Side-chain changes in a minibinder against a blue (type 1) copper domain-containing protein

Target sequence: MKTPLLALAIGLSISLPVFADTPAGGYAFGHPAKAAEADRTVQITLGDMYYEPAELDVKAGETVRFVLKNTGALLHEFNLGDAAMHASHQKEMLQMQQMGMLTPTGMNHDMGQMDHSKMGHDMAGMDHGAMMKHDDPNSVLVEPGKTAELTWTFSAATGLEFACNIPGHYQAGMVGRLKVTP

Starting binder, 71 residues: DDDDIEYEEEILRIMRIILEVMERDIRENGGPNPPPKRSVRVLREKIEEMERYLRDNRDDDDEDDDRRRRQ

Folding the sequences together gives this model.
Amino acid sequence: MKTPLLALAIGLSISLPVFADTPAGGYAFGHPAKAAEADRTVQITLGDMYYEPAELDVKAGETVRFVLKNTGALLHEFNLGDAAMHASHQKEMLQMQQMGMLTPTGMNHDMGQMDHSKMGHDMAGMDHGAMMKHDDPNSVLVEPGKTAELTWTFSAATGLEFACNIPGHYQAGMVGRLKVTP
Amino acid sequence: DDDDIEYEEEILRIMRIILEVMERDIRENGGPNPPPKRSVRVLREKIEEMERYLRDNRDDDDEDDDRRRRQ
């Protein structure tokens, strides 16, 4: 029997209290960094349902600047985390998609279609970072034909992946293995 | 759990939509950035695997209830 396609260990968390998802201080596998701090630059191609390369070795303490080029026709994500983090984020992204914030090729920046452009500083509350949902430092979305960057300093970790958590993409195999060696 | 099954059924529905878009783009002379045929094949295989998984897990729950009644 092949490895189960679905990791069903994740309980359903449809109710959306603010998860204690702390971007800057809470990553066991390291922290975000500036591109100028990078020890090396790695280019990764995002295709439709794959990464190239799909495996990467890094050293604990190493800072890597990822240059992420989407050559496919669909919106893709590059997200650093273990499988449980990815599964949890997939549920969040499904909600974003159901709210009209994600489309197959991009992000919808029109405030969820229901905002009557309450302009001015009422919109200042919408700049809460956490409200945008995809403003996590360990992740970036890359639209078709575009290039994006993410720089990260790694700590020792096991089971680390880079993955696309757009609904359906992880399940379709858009996952890469990231091995952190001492 | 019924909520987990509903979630995965929604993901499967989305995967089928993605497949249809990719296949259409290939049929229409690839469009501007056609998906590779390998990616379409992998997605088909993953869809079939997920369909089997959901069928087996949903049927197991129903079958267990039926077995208790019949036994």

The site on this copper domain-containing protein combined helices, loops and strand residues. From the binder's first helix, Tyr7 and Glu10 lay against target Leu94, while Ile11, Ile14 and Met15 covered target Pro167, Gly168 and Gln171, and Ile18 met target Met49. The second helix reached target Asp48, Tyr50 and Ala172. All structures and outcomes here were computed, not measured.

The first variant carried p.Ile14Val; predicted binding was preserved. Valine rested on target Pro167 as isoleucine had, although the binder shifted. The extra carbon of isoleucine appeared to matter little, and the starting design stayed in place.

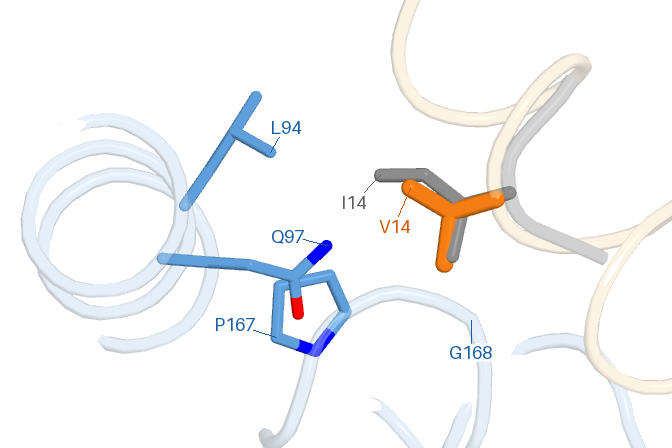
The p.Ile14Val change, old side chain gray and new orange, with target Leu94, Gln97, Pro167 and Gly168 in blue. Dashes in these pictures mark polar contacts in a single prediction; only those that persist from model to model count as bonds in the text.

In the model, p.Ile18Asp rendered the binder far stickier toward the target. Isoleucine had touched only target Met49; aspartate kept that contact, added Leu74 and formed a hydrogen bond to His169. The binder shifted, bringing its Ile14 to target Gln97 and its Val21 to target Leu74 and Pro104, while its Met15 left target Gln171. A short carboxylate able to pair with the histidine probably explained the gain. This became the best design so far.

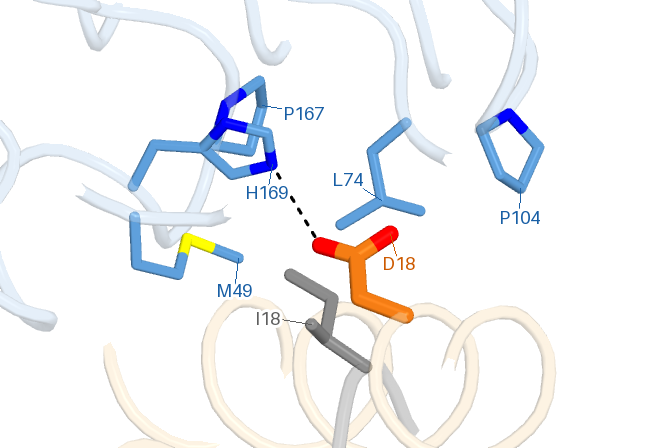
The p.Ile18Asp change with target Met49, Leu74 and His169.

There was reason to expect that p.Met15Ser made binding neither stronger nor weaker. Methionine had lain against target Gly168, which serine only grazed, and binder Asp18 lost target Met49. Neither contact seemed essential, but the change was not kept.

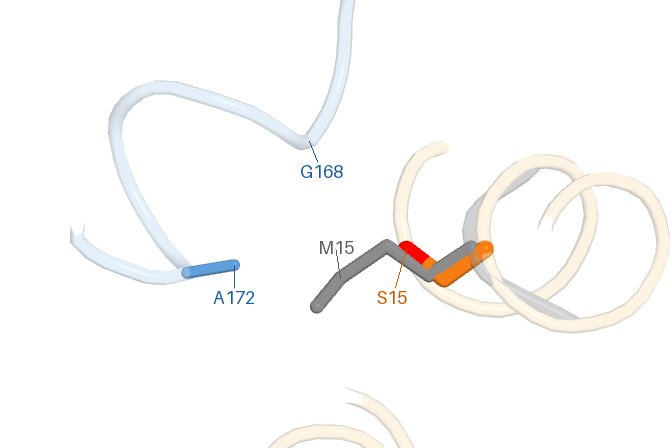
The p.Met15Ser change with target Gly168 and Ala172.

With p.Lys37Arg in place, the binder was predicted to bind as before. Lysine had touched target Tyr50 and Glu52, with a backbone hydrogen bond to Tyr50. Arginine made no lasting contact, suggesting that these interactions contributed little. Lys37 stayed.

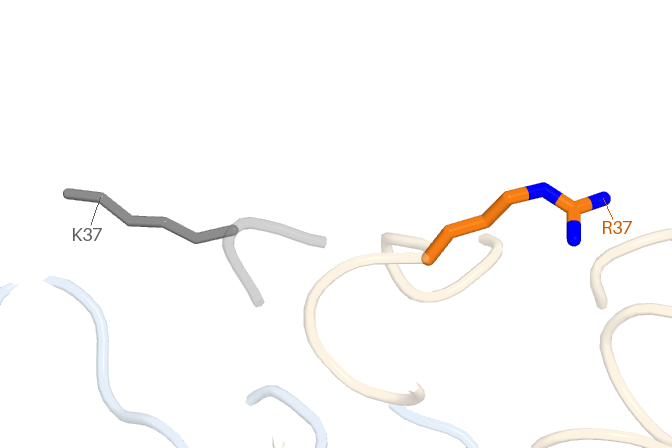
The p.Lys37Arg change, with the old binder laid onto the new pose.

As for p.Asp25Ser, the modelled binder held the target more loosely. Aspartate had rested on target Ala73, which the smaller serine hardly reached. Losing that contact, or the charge, may have been responsible, and Asp25 was retained.

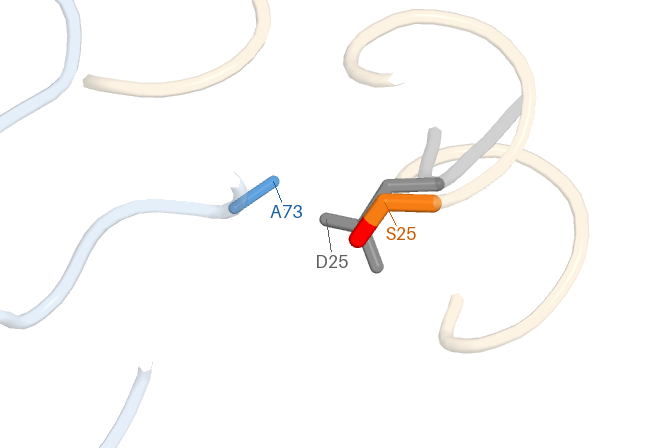
The p.Asp25Ser change with target Ala73.

The next variant combined p.Asp18Leu, p.Arg38Lys and p.Leu43Phe; predicted binding was diminished. Leu18 touched target Met49 and Gly168 but could not hydrogen-bond to His169. Lys38 lost arginine's contact with target Tyr50 and its hydrogen bonds to the backbone of Met49 and Ala172. Phe43 kept target Met49 and added Ala172. The lost polar contacts were plausible causes, although no single change could be blamed.

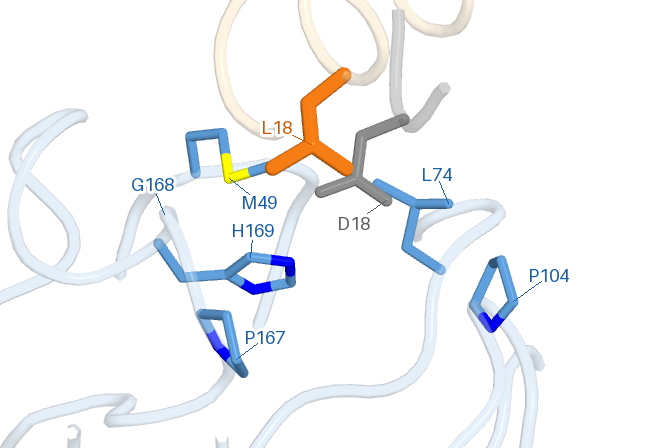
The p.Asp18Leu change with target Met49, Gly168 and His169.

On its own, p.Asp18Ser was expected to make binding weaker. Serine still touched target Leu74 but lost Met49 and the hydrogen bond to His169. Polarity alone was apparently insufficient without the reach or charge of aspartate.

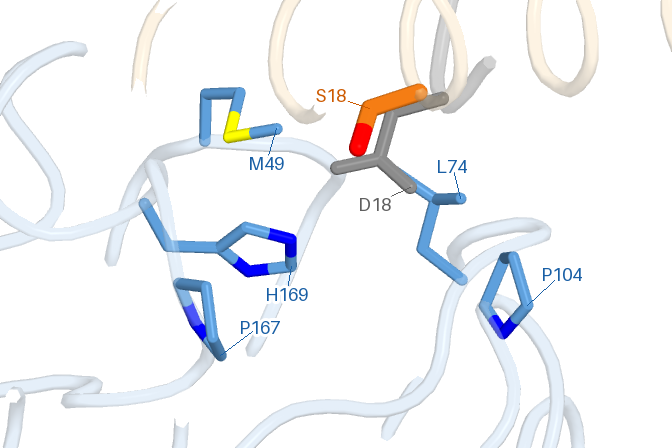
The p.Asp18Ser change with target Met49, Leu74 and His169.

Once p.Asp18Met, p.Pro32Thr and p.Pro34Asp were introduced, the binder was predicted to bind far more loosely. Met18 lay against target Met49, Gly168 and His169 without a hydrogen bond, and the binder shifted. Neither Thr32 nor Asp34 held the target. Removing the prolines could also have loosened the turn into the second helix.

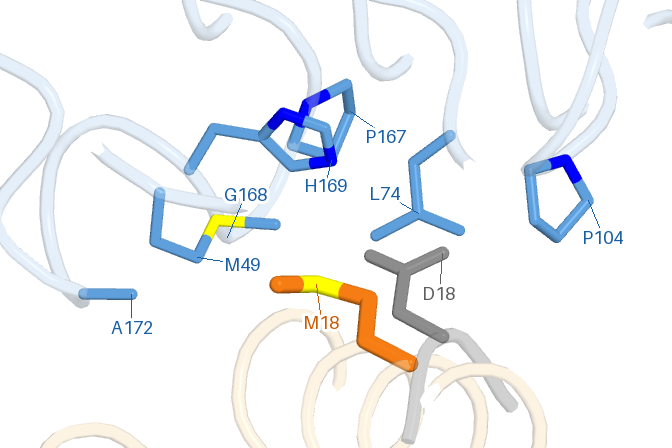
The p.Asp18Met change with target Met49, Gly168 and His169.

For p.Tyr7Leu, p.Lys37Tyr and p.Arg38Met together, computed binding was looser than in the best design so far. Leu7 kept tyrosine's contact with target Leu94, but positions 37 and 38 both let go of the target, and binder Ile11 lost target Pro167. Since the contacts of Lys37 had already seemed dispensable, suspicion fell more on the other two changes.

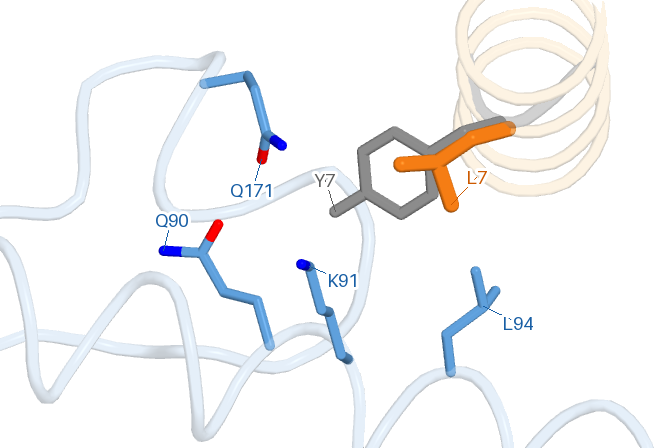
The p.Tyr7Leu change with target Gln90, Lys91, Leu94 and Gln171.

Another variant carried p.Leu43Gly; modelled binding was diminished. Leucine had leaned on target Met49, whereas glycine offered no side chain. Glycine also tends to destabilize helices, so both the lost contact and a less stable second helix may have contributed.

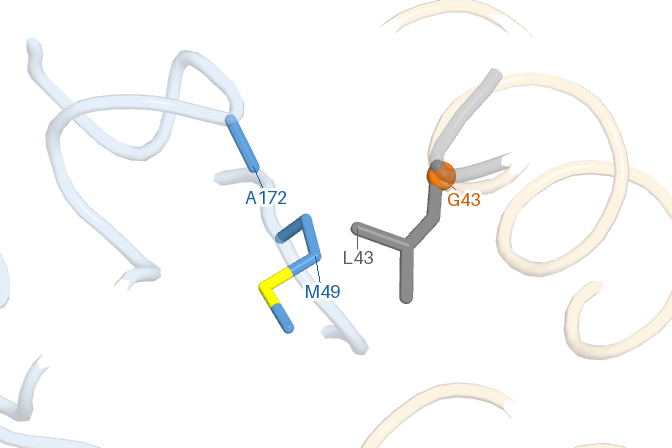
The p.Leu43Gly change with target Met49 and Ala172.

There was reason to expect that p.Asp18Pro made binding far weaker. The binder could not be placed reliably, so no new contacts could be read. Proline cannot reproduce aspartate's hydrogen bond to target His169, and it probably distorted the first helix as well.

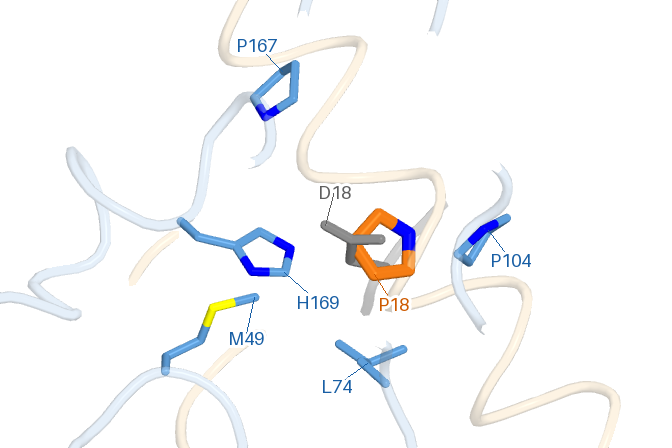
The p.Asp18Pro change with target Met49, Leu74 and His169.

With p.Tyr7Val, p.Glu10Lys and p.Met15Glu in place, the binder was predicted to bind much more loosely. Val7 scarcely reached target Leu94, and Lys10 lay against Gln98 instead, while binder Ile11 lost target Pro167. Glu15 stayed on target Gly168. Uncovering the hydrophobic leucine and proline was a plausible cost, though inseparable from the altered charges.

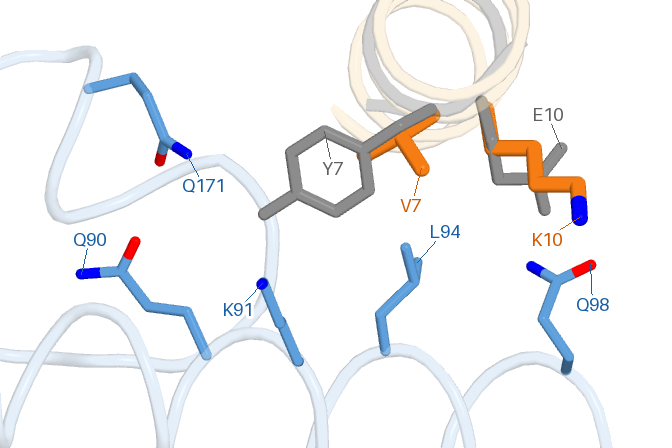
The p.Tyr7Val and p.Glu10Lys changes with target Lys91, Leu94 and Gln98.

As for p.Asp2Ala, p.Val21Ile and p.Lys46Arg, the modelled binder bound about as well as the best design so far. Position 2 remained off the interface. Ile21 added target Thr105 to Leu74 and Pro104, and Arg46 settled on target Ala172. Binder Asp25, however, came near the like-charged target Asp48, perhaps offsetting the added packing. These changes were not kept.

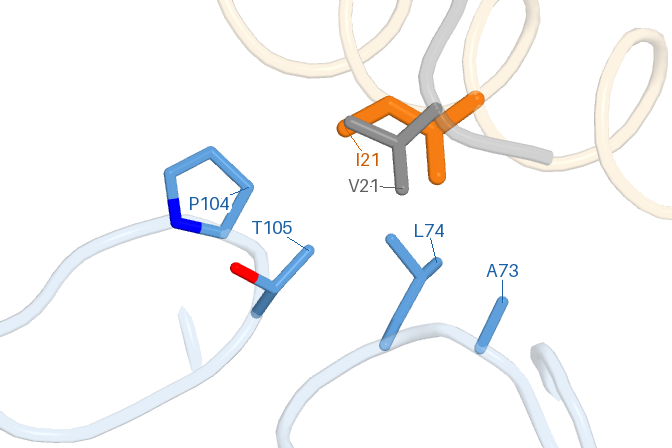
The p.Val21Ile change with target Ala73, Leu74, Pro104 and Thr105.

The next variant carried p.Lys37Met; predicted binding was preserved. Methionine gave up lysine's contacts with target Tyr50 and Glu52, and binder Pro36 also left Tyr50. A positive charge therefore seemed unnecessary here, although Lys37 was retained.

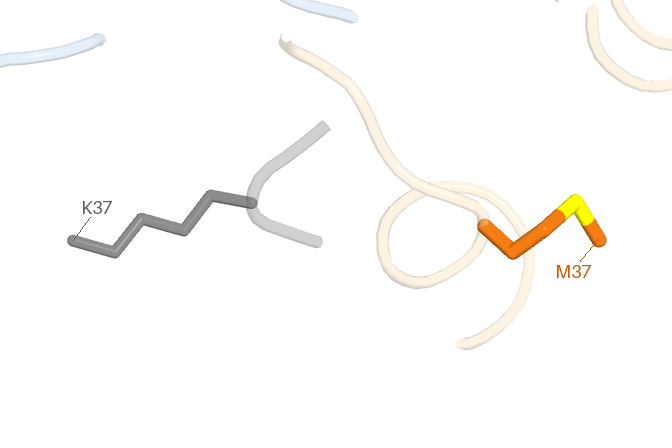
The p.Lys37Met change, with the old binder laid onto the new pose.

In the model, p.Lys37Gly rendered the binder no more or less sticky. The same contacts disappeared, along with that between binder Asp18 and target Met49. Even removing this side chain was tolerated, a reminder that a visible contact need not be an important one. The change was not carried forward.

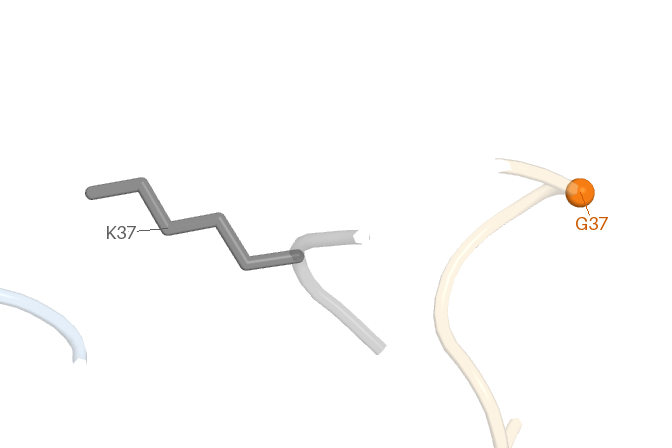
The p.Lys37Gly change, with the old binder laid onto the new pose.

Together, p.Asp4Glu, p.Pro35Lys and p.Leu43Gln were expected to make binding stronger. Position 4 stayed clear of the target, and Gln43 rested on target Met49 as leucine had. Lys35 formed a salt bridge with target Glu52, where proline had made no lasting contact, and binder Met15 and Lys46 gained target Ala172. The charge pair was an attractive explanation, but no variant isolated it. All three changes entered the best design so far.

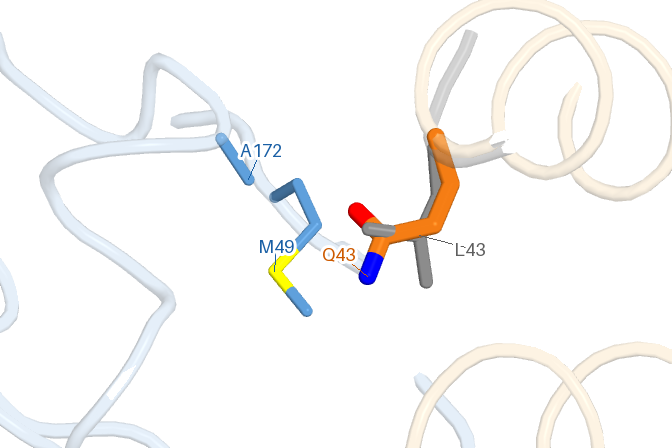
The p.Leu43Gln change with target Met49 and Ala172.

Once p.Met15Gln, p.Ile17Thr and p.Lys46Glu were added, the binder was predicted to bind more loosely. Methionine had covered target Gly168 and Ala172, whereas Gln15 only brushed Gly168 and Gln171. Position 17 still grazed target Pro104, and Glu46 kept target Ala172. Binder Tyr7 and Ile11 lost target Lys91 and Gln171, respectively. Because serine had been tolerated at position 15 earlier, reduced packing there was an uncertain explanation; the charge reversal might also have mattered.

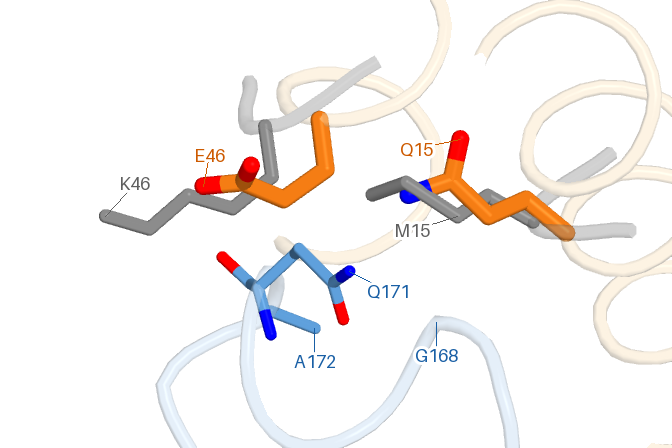
The p.Met15Gln and p.Lys46Glu changes with target Gly168, Gln171 and Ala172.

For p.Ile11Val, p.Asp18Glu and p.Gln43Glu, computed binding was looser than in the best design so far. Val11 kept target Pro167 but lost Gln171, and Glu43 hardly reached target Met49. Glu18 also lost Met49, yet retained target Leu74 and the hydrogen bond to His169. That bond alone thus did not secure the outcome, and the cost could have come from any of the changes.

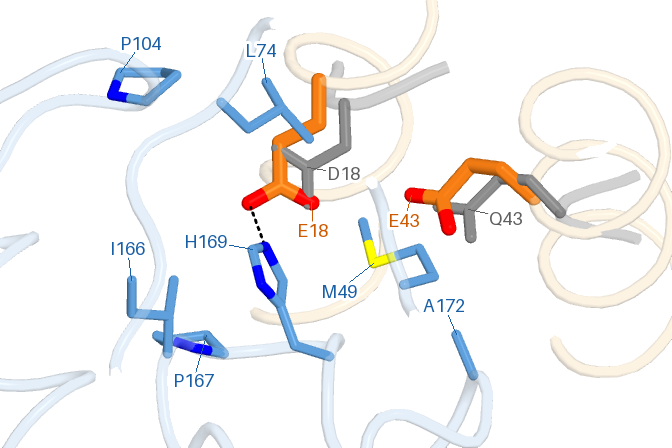
The p.Asp18Glu and p.Gln43Glu changes with target Met49, Leu74, His169 and Ala172.

The best design overall carried p.Asp4Glu, p.Ile18Asp, p.Pro35Lys and p.Leu43Gln. Its interface was modelled with confidence, and its predicted binding was far better than at the start.

Final binder: DDDEIEYEEEILRIMRIDLEVMERDIRENGGPNPKPKRSVRVQREKIEEMERYLRDNRDDDDEDDDRRRRQ

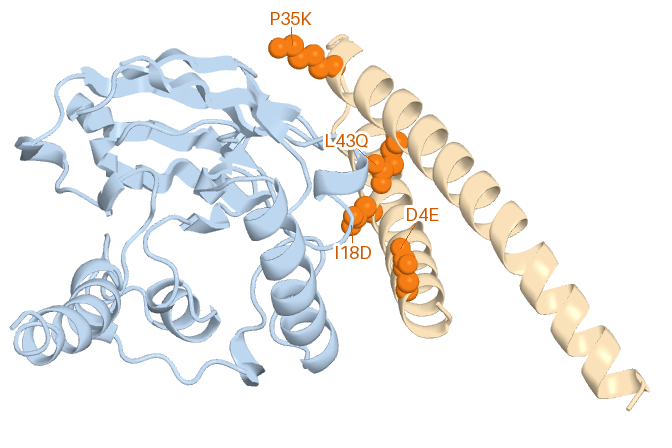
The final complex, target pale blue and binder pale orange, with side chains that differ from the start as orange spheres.

Above all, the predictions favored aspartate at binder position 18, hydrogen-bonded to target His169 beside Met49 and Leu74. Isoleucine, serine and proline fared worse in direct comparisons, as did leucine, methionine and glutamate alongside other changes. The predictions also favored Asp25 against target Ala73 and a side chain at position 43, leucine or glutamine, that reached target Met49. With less certainty, since the changes came in groups, they favored Lys35 opposite target Glu52, Tyr7 and Glu10 over target Leu94, Ile11 on target Pro167 and Gln171, and keeping Arg38.

Binder position 37 was permissive, while position 14 tolerated valine and position 15 serine. The changes to avoid were replacing Asp18, especially with proline, shortening Asp25 to serine, putting glycine at position 43 and, probably, withdrawing the side chains that covered target Leu94.